# Designing a minibinder for FliS

The target is the flagellar export chaperone FliS from Bacillota.

Target sequence: MALNPYQKYQQQSVMTMTPGEMLTRLFDELIKQLSAFKEYNSQKDYAQANDALQRAQRILRHLDATLDRQYEVSHGLSALYDYFIRRTVEANLRKDDAPIDEILPMVTELRDSFIQADRLARHGG

Starting binder sequence: SRRLSMREALFEVELGLPPTEEERELGRAYERRTLAPEASASPAEAREHFERFRALARRLPGGDPEAALSAAREMMRSIRFD

Structure prediction before any mutation:
């Protein structure tokens, strides 16, 4: 399907992002979708709640796919991303925020840590 | 399966499109596996992985510039951006 003008603009914006900016944006969107689940679930809008978690799972699969698996830290992150996916599945099946409340602080801490690491790696290089 | 670059993945996410039918089917497959016996890290194993990551990240603000840079490089090299 051809991109409309707004979508072409979004594509150009992504093309100019640094690696660290792209990673941060993926984590931000993950946090957004996890938070959206809680909002839709509280409204009993289960169709939108399910869609939010499906989008969160898409992001987690992308994060996992971007790992360079020759490194030990990558294996730990991969295990965490898999755990996060399973907690989102449990939240959706049970219509329960508790799994999301568990993982949201963990995702946030990962995001904040990578922001700091990116800053240091670019300046300390 | 085909791996998207980080940039392709972000663009797909930024479009904000609803889940595709393929993605909905993958979600149902995950649901079936989640209800079955163990296929991923237990909560305790996940916490251990998280604490190990935190121990590495704790070096970033830690006051030792060489250790901070080493930790930062270790974290950032874990990601393929191309």
């Amino acid at each position: 399907m051809a991109l409309n003008p707004y979508q072409k603009y979004q594509q150009q914006s992504v093309m100019t992002m640094t690696p660290g900016e792209m990673l941060t944006r993926l984590f931000d969107e993950l946090i957004k979708q996890l938070s959206a689940f809680k909002e839709y679930n509280s409204q009993k809008d289960y169709a939108q709640a399910n869609d939010a978690l499906q989008r969160a799972q898409r992001i987690l699969r992308h994060l996992d796919a971007t790992l360079d698996r020759q490194y030990e830290v990558s294996h730990g992150l991969s295990a965490l991303y898999d755990y996060f996916i399973r907690r989102t599945v449990e939240a959706n099946l049970r219509k329960d925020d508790a799994p999301i409340d568990e993982i949201l602080p963990m995702v946030t801490e990962l995001r904040d840590s990578f922001i700091q690491a990116d800053r240091l790696a670019r300046h300390g290089g | 399966s085909r791996r998207l670059s980080m940039r392709e993945a972000l663009f797909e996410v930024e479009l904000g499109l609803p889940p595709t039918e393929e993605e909905r089917e993958l979600g149902r497959a995950y649901e079936r596996r989640t209800l079955a016996p163990e296929a991923s890290a237990s909560p305790a194993e996940a916490r251990e992985h998280f604490e190990r990551f935190r121990a590495l990240a704790r070096r970033l603000p830690g006051g030792d510039p060489e250790a901070a840079l080493s930790a930062a490089r270790e974290m950032m090299r874990s990601i393929r951006f191309d």

All structures and effects on binding described here are computed predictions, not laboratory measurements.

## 1. What do L26I and A57M do to the starting design?

Binder Leu26 rests against target Arg61, and binder Ala57 only grazes target Ser113. Predicted affinity is about the same, so the starting design remains the baseline, the best design so far.

Ile26 keeps the Arg61 contact, while Met57 reaches target Glu109, Leu110 and Ser113. Contacts lost elsewhere, with target Ser74 and Leu80, may offset that extra packing.

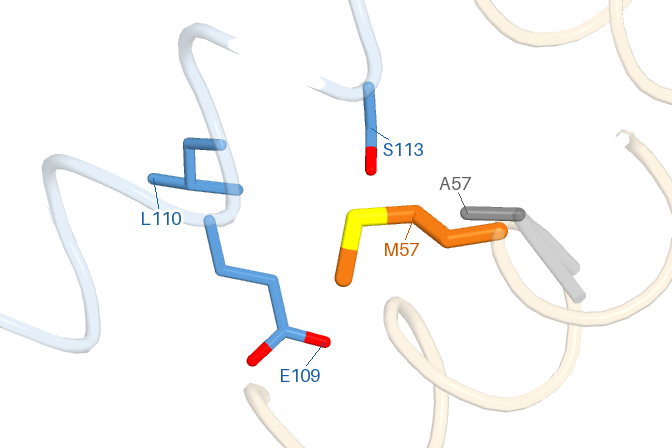
A57M beside target Glu109, Leu110 and Ser113, with the old side chain gray, the new one orange and target residues blue. Each close-up shows one of several predicted models, with close polar atoms joined by dashes; the text goes by what most predictions agree on, which may be fewer bonds.

## 2. How does a candidate with F53L and A68F fare?

Binder Phe53, in helix 3, lies among target Leu77, Leu110, Ser113 and Phe114, while binder Ala68 hardly reaches target Leu120. This candidate has lower predicted affinity and is set aside.

Phe68 now meets Leu120, but Leu53 retains only Leu77. Leucine probably fills this largely hydrophobic patch less well than a ring, though the two replacements are not tested apart.

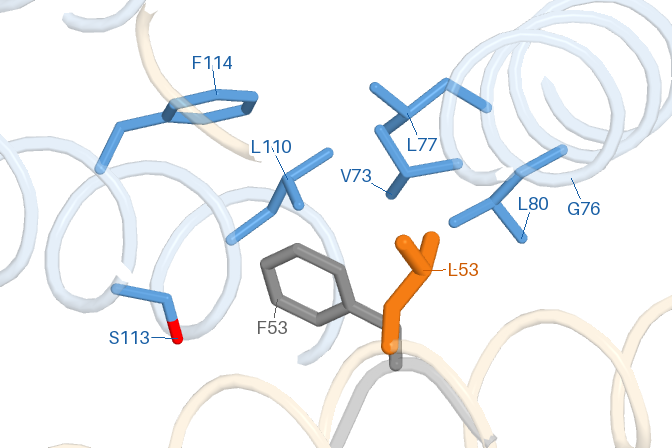
F53L among target Leu77, Leu110, Ser113 and Phe114.

## 3. What follows from E14L and R47L?

Binder Glu14, in helix 1, forms a salt bridge with target Arg25 and a backbone hydrogen bond to target Gln10. Binder Arg47 just brushes target Met106. Predicted affinity is higher, and both replacements enter the baseline.

Leu14 gives up the polar bonds and lies against Arg25, perhaps favoring the hydrocarbon stretch of that side chain. Leu47 remains marginal to the interface, and binder Glu12 and Val13 gain packing against target His62. The contacts point toward helix 1, but neither replacement can be credited alone.

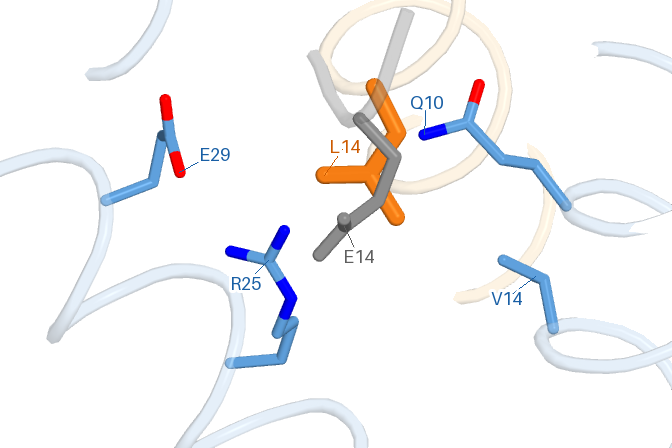
E14L near target Gln10, Val14, Arg25 and Glu29.

## 4. What happens with R2Y and R3N at the binder's N-terminus?

Both loop arginines skim target Ala65, and Arg2 also skims target His62. Replacing them leaves predicted affinity essentially unchanged, and the baseline stands.

Tyr2 settles against Ala65, while Asn3 stays at the fringe. These loop positions seem to contribute little.

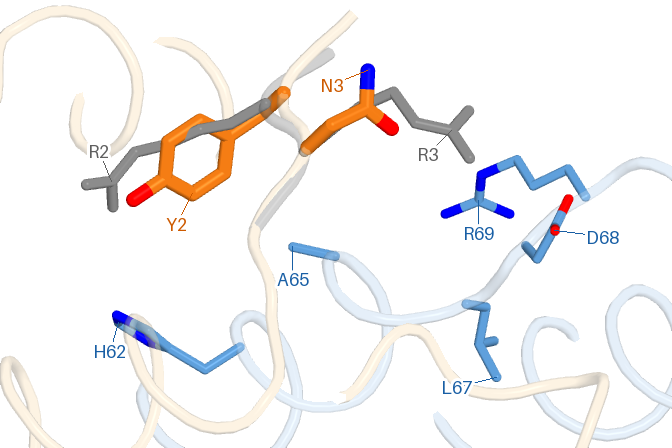
R2Y and R3N near target His62 and Ala65.

## 5. How do V13I and L35V compare with the baseline?

Binder Val13 touches target Leu26, Ile59 and His62, and binder Leu35 has a faint contact with target Leu93. The candidate is about level in predicted affinity and is not kept.

Ile13 adds target Arg58 to the same partners, and Val35 has no lasting contact. Valine may already supply the useful packing at position 13.

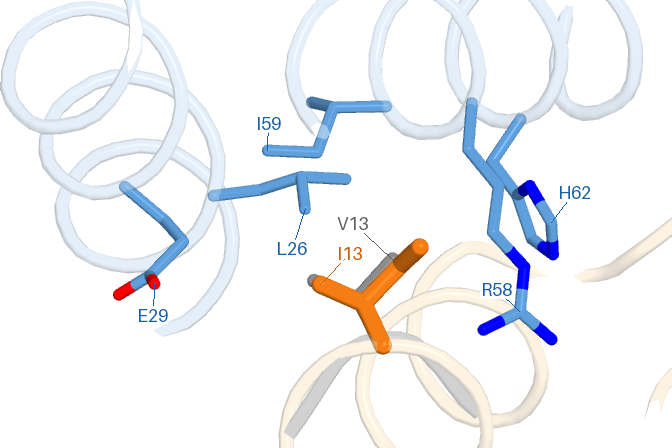
V13I beside target Leu26, Arg58, Ile59 and His62.

## 6. What is the effect of F53R with I79Y?

Binder Phe53 covers the patch around target Leu77, Leu110 and Phe114, and binder Ile79, in the C-terminal loop, also touches Phe114. Predicted affinity comes out lower, so neither replacement is retained.

Arg53 keeps those three partners but loses target Ser113. Tyr79 adds target Leu23, Leu63, Thr66, Leu67 and Leu77, plus a hydrogen bond to target Tyr81. Burying arginine's charge among nonpolar groups may outweigh these gains, or the tyrosine may crowd its site.

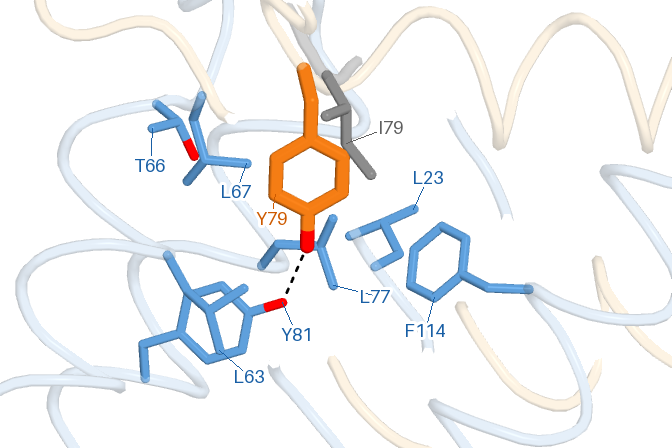
I79Y among target Leu23, Leu63, Leu77, Tyr81 and Phe114.

## 7. What comes of F11M and A57S?

Binder Phe11 leans on target Gln11, and binder Ala57 sits at the limit of contact with target Ser113. There is no clear change in predicted affinity, and the baseline is kept.

Met11 extends to target Val14 and Met15 as well, while Ser57 is as peripheral as alanine. Both positions appear tolerant of these exchanges.

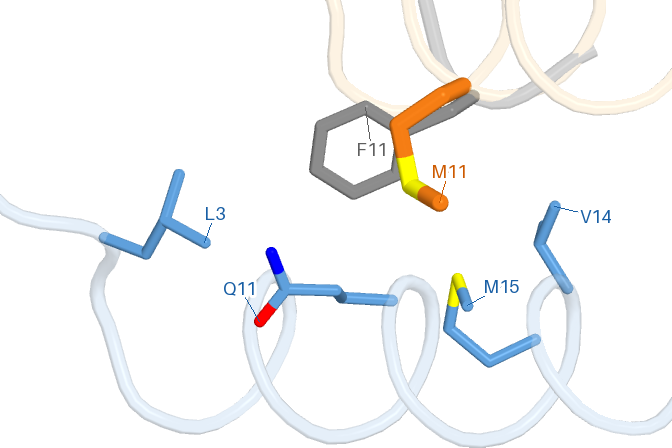
F11M near target Gln11, Val14 and Met15.

## 8. Where do A9F and G27A leave the design?

Binder Ala9, in helix 1, touches only target His62, and binder Gly27, in helix 2, scarcely meets target Arg61. Together the replacements give higher predicted affinity, and this candidate becomes the baseline.

Phe9 spans target Leu26, Arg58, Ile59 and His62, and Ala27 rests on Arg61. Binder Glu12 also gains a salt bridge to Arg58. The ring plausibly fills a partly hydrophobic hollow, while alanine may steady helix 2 better than glycine. Their shares cannot be separated.

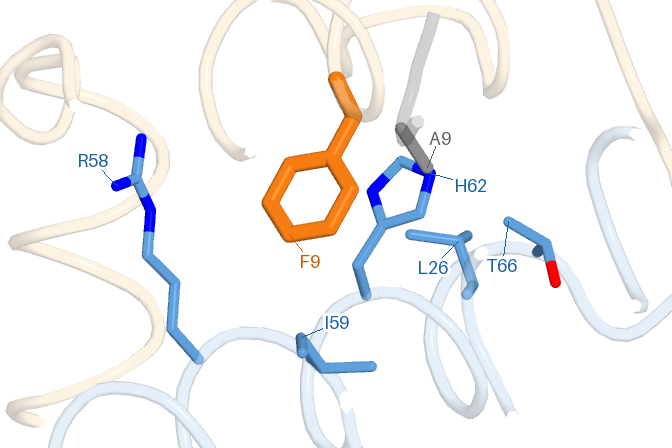
A9F beside target Leu26, Arg58, Ile59 and His62.

## 9. What do T20S and L56I bring?

Binder Thr20 lies in a loop without a stable target contact, and binder Leu56 touches target Val73. Predicted affinity holds about steady, so the baseline does too.

Ser20 is likewise unengaged, and Ile56 still meets Val73. Similar chemistry with the same partner probably accounts for the result.

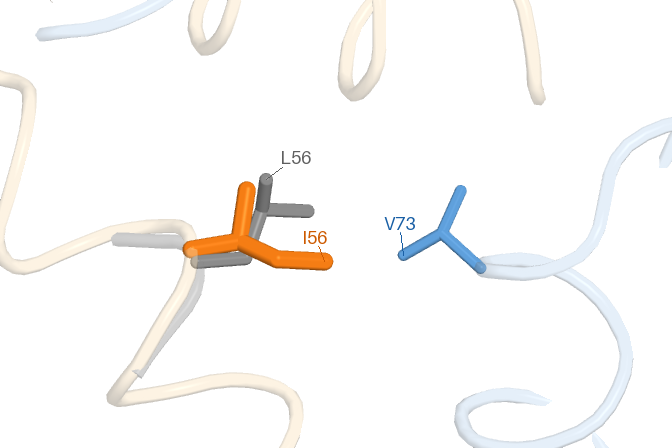
L56I next to target Val73.

## 10. How does the binder respond to E74F and R77Q?

In helix 4, binder Glu74 contacts target Val73, and binder Arg77 contacts target Tyr71. With predicted affinity roughly unchanged, the pair is not carried forward.

Phe74 only grazes Val73, and Gln77 stays against Tyr71. A larger hydrophobic group presumably offers little when it hardly reaches the target.

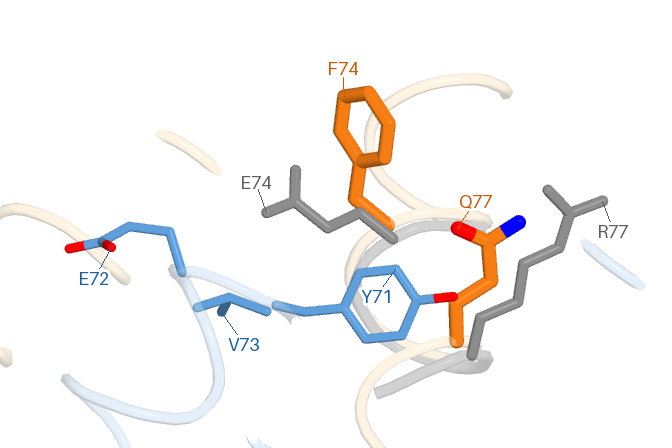
E74F and R77Q near target Tyr71, Glu72 and Val73.

## 11. What results from P37D and A72I?

Binder Pro37 has no persistent partner, while binder Ala72 faces target Ala117, Leu120 and Ala121. Predicted affinity is similar to that of the baseline, which stays in place.

Asp37 makes only glancing contact with target Arg86, and no salt bridge appears. Ile72 keeps Leu120 and Ala121 but loses Ala117, suggesting that its extra bulk is accommodated without improving the fit.

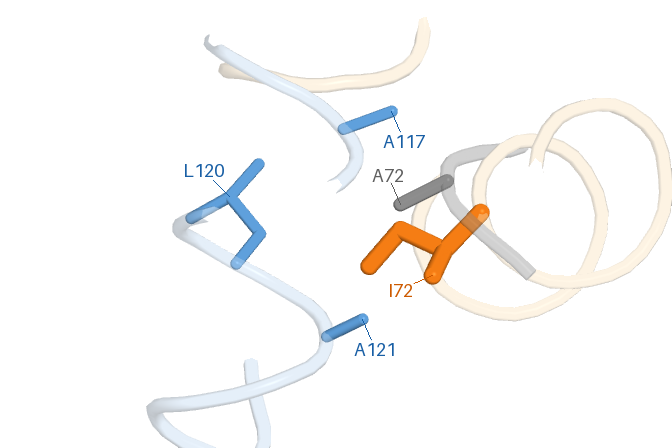
A72I facing target Ala117, Leu120 and Ala121.

## 12. What happens with F9Y and A72M?

Binder Phe9 sits among target Leu26, Arg58, Ile59 and His62, and binder Ala72 again starts against target Ala117, Leu120 and Ala121. Predicted affinity is far lower, and the candidate is dropped.

Tyr9 keeps the ring's partners and adds hydrogen bonds to the backbone of Arg58 and Ile59. Met72 trades Ala121 for target Gln116. The new bonds may not repay the cost of stripping water from the hydroxyl, or the long methionine may disturb the seating of helix 4. Isoleucine's tolerance at position 72 casts suspicion on tyrosine, but does not clear methionine.

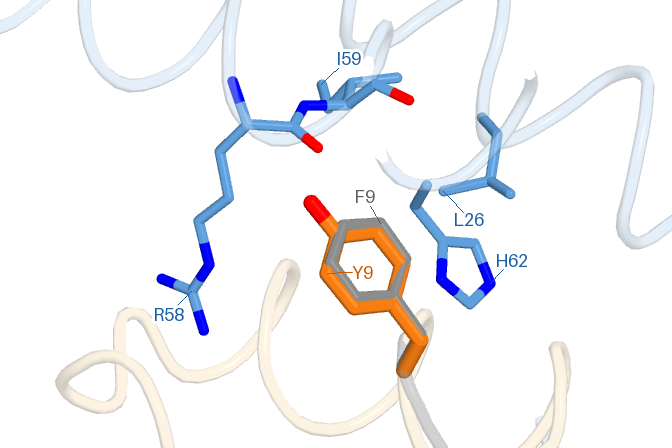
F9Y among target Leu26, Arg58, Ile59 and His62.

## 13. How does F9P fare alongside P37R?

This candidate replaces the same binder ring, which spans target Leu26, Arg58, Ile59 and His62, along with the unengaged binder Pro37. The result is lower predicted affinity, leaving the baseline as it is.

Pro9 reaches only His62, and Arg37 finds no steady partner. Lost ring packing is a likely cause, and proline, lacking a backbone amide hydrogen, may also distort helix 1.

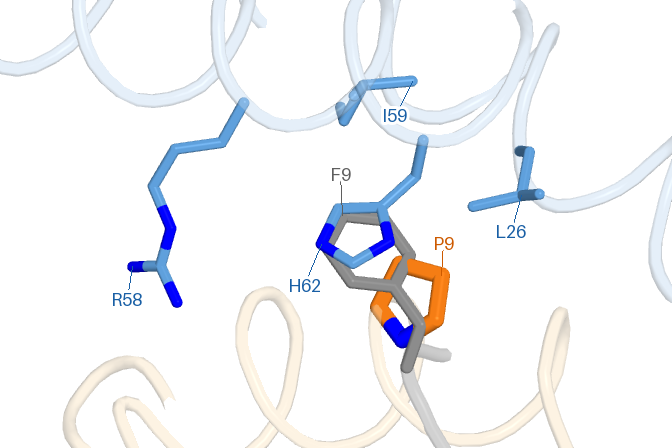
F9P near target Leu26, Arg58, Ile59 and His62.

## 14. What do M6L and E23W do together?

Binder Met6 nestles against target Met22, Leu23, Leu26 and Thr66, and binder Glu23 forms a salt bridge with target Arg58. Predicted affinity is lower with this pair, so both are discarded.

Leu6 holds only Met22 and Leu26. Trp23 lies against Arg58 but cannot pair with its charge. Leucine's shorter reach, the missing salt bridge or both could be responsible.

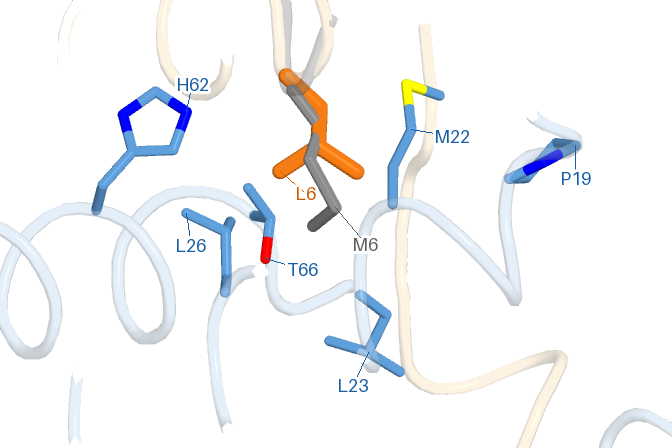
M6L beside target Met22, Leu23, Leu26 and Thr66.

## 15. What is the outcome of R7D and H49Y?

Binder Arg7 hydrogen-bonds to the backbone of target Val14, Met15 and Met17 and also touches target Met22. Binder His49 lies against target Gly76, Ala79 and Leu80. Predicted affinity is little changed, and the baseline remains.

Asp7 loses the hydrogen bonds and only skims Val14 and Met22, while Tyr49 loses Leu80. Some contacts form elsewhere, but they do not clearly explain why such losses are tolerated.

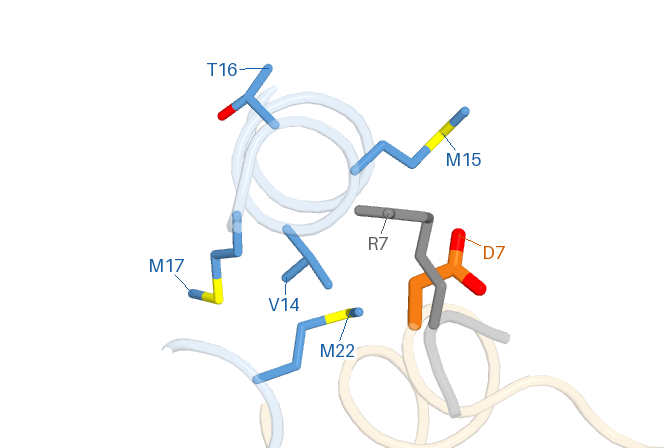
R7D near target Val14, Met15, Met17 and Met22.

## 16. How do L69Y and R80H perform?

Binder Leu69 touches target Gly124. Binder Arg80 rests on target Asp68 and shares a backbone-to-backbone hydrogen bond with target Thr66. The candidate roughly matches the baseline in predicted affinity and is not adopted.

Tyr69 adds target Leu120, and His80 adds packing against Thr66 while keeping the existing contacts. A bond between backbones needs no particular side chain, which may explain the tolerance at position 80.

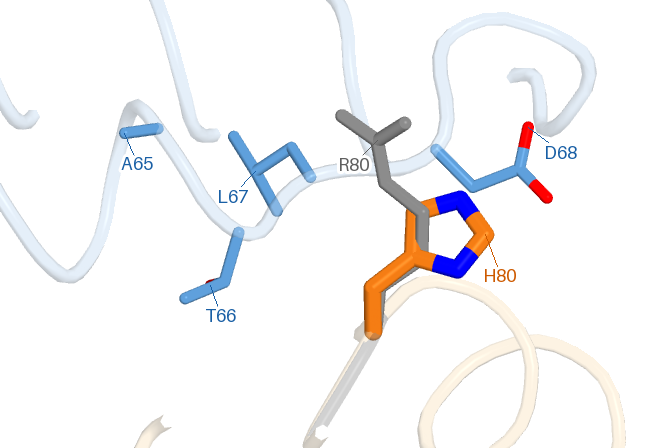
R80H beside target Thr66 and Asp68.

## Which design comes out best?

Candidate 8 is the overall best, with higher predicted affinity than the starting design. It carries A9F and G27A, together with E14L and R47L from candidate 3.

Final binder sequence: SRRLSMREFLFEVLLGLPPTEEERELARAYERRTLAPEASASPAEALEHFERFRALARRLPGGDPEAALSAAREMMRSIRFD

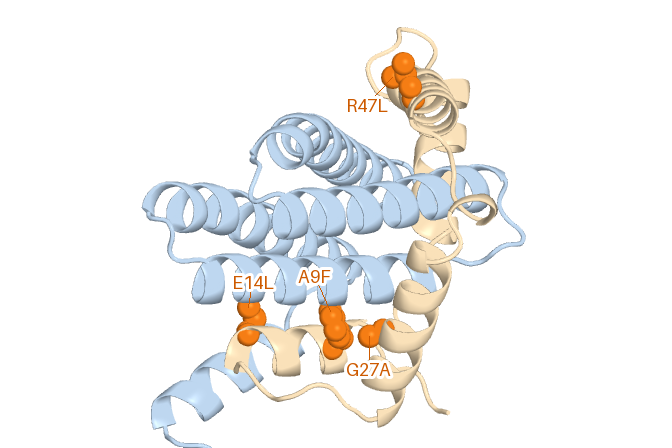
The final complex, with the target pale blue, the binder pale orange and the side chains that differ from the start as orange spheres.

## What does FliS want from a binder?

The predictions favor nonpolar rings at two sites: binder Phe9 against target Leu26, Arg58, Ile59 and His62, and binder Phe53 against target Val73, Leu77, Leu110, Ser113 and Phe114. Every candidate that replaces either ring has lower predicted affinity, although replacements always come in pairs, so individual roles are inferred.

Around these rings, the favored design has a hydrophobic Leu14 on target Arg25, a small Ala27 on target Arg61, a long, flexible Met6 reaching target Leu23 and Thr66, and an acidic Glu23 paired with target Arg58. Binder Leu47 is carried along without an evident interface role.

The predictions argue against leucine or arginine at binder position 53, proline at position 9, M6L with E23W, and especially F9Y with A72M. Extra contacts from binder positions 2, 11, 13, 57 and 69 bring no clear predicted gain, so suiting the shape and polarity of each site appears to matter more than touching more of the target.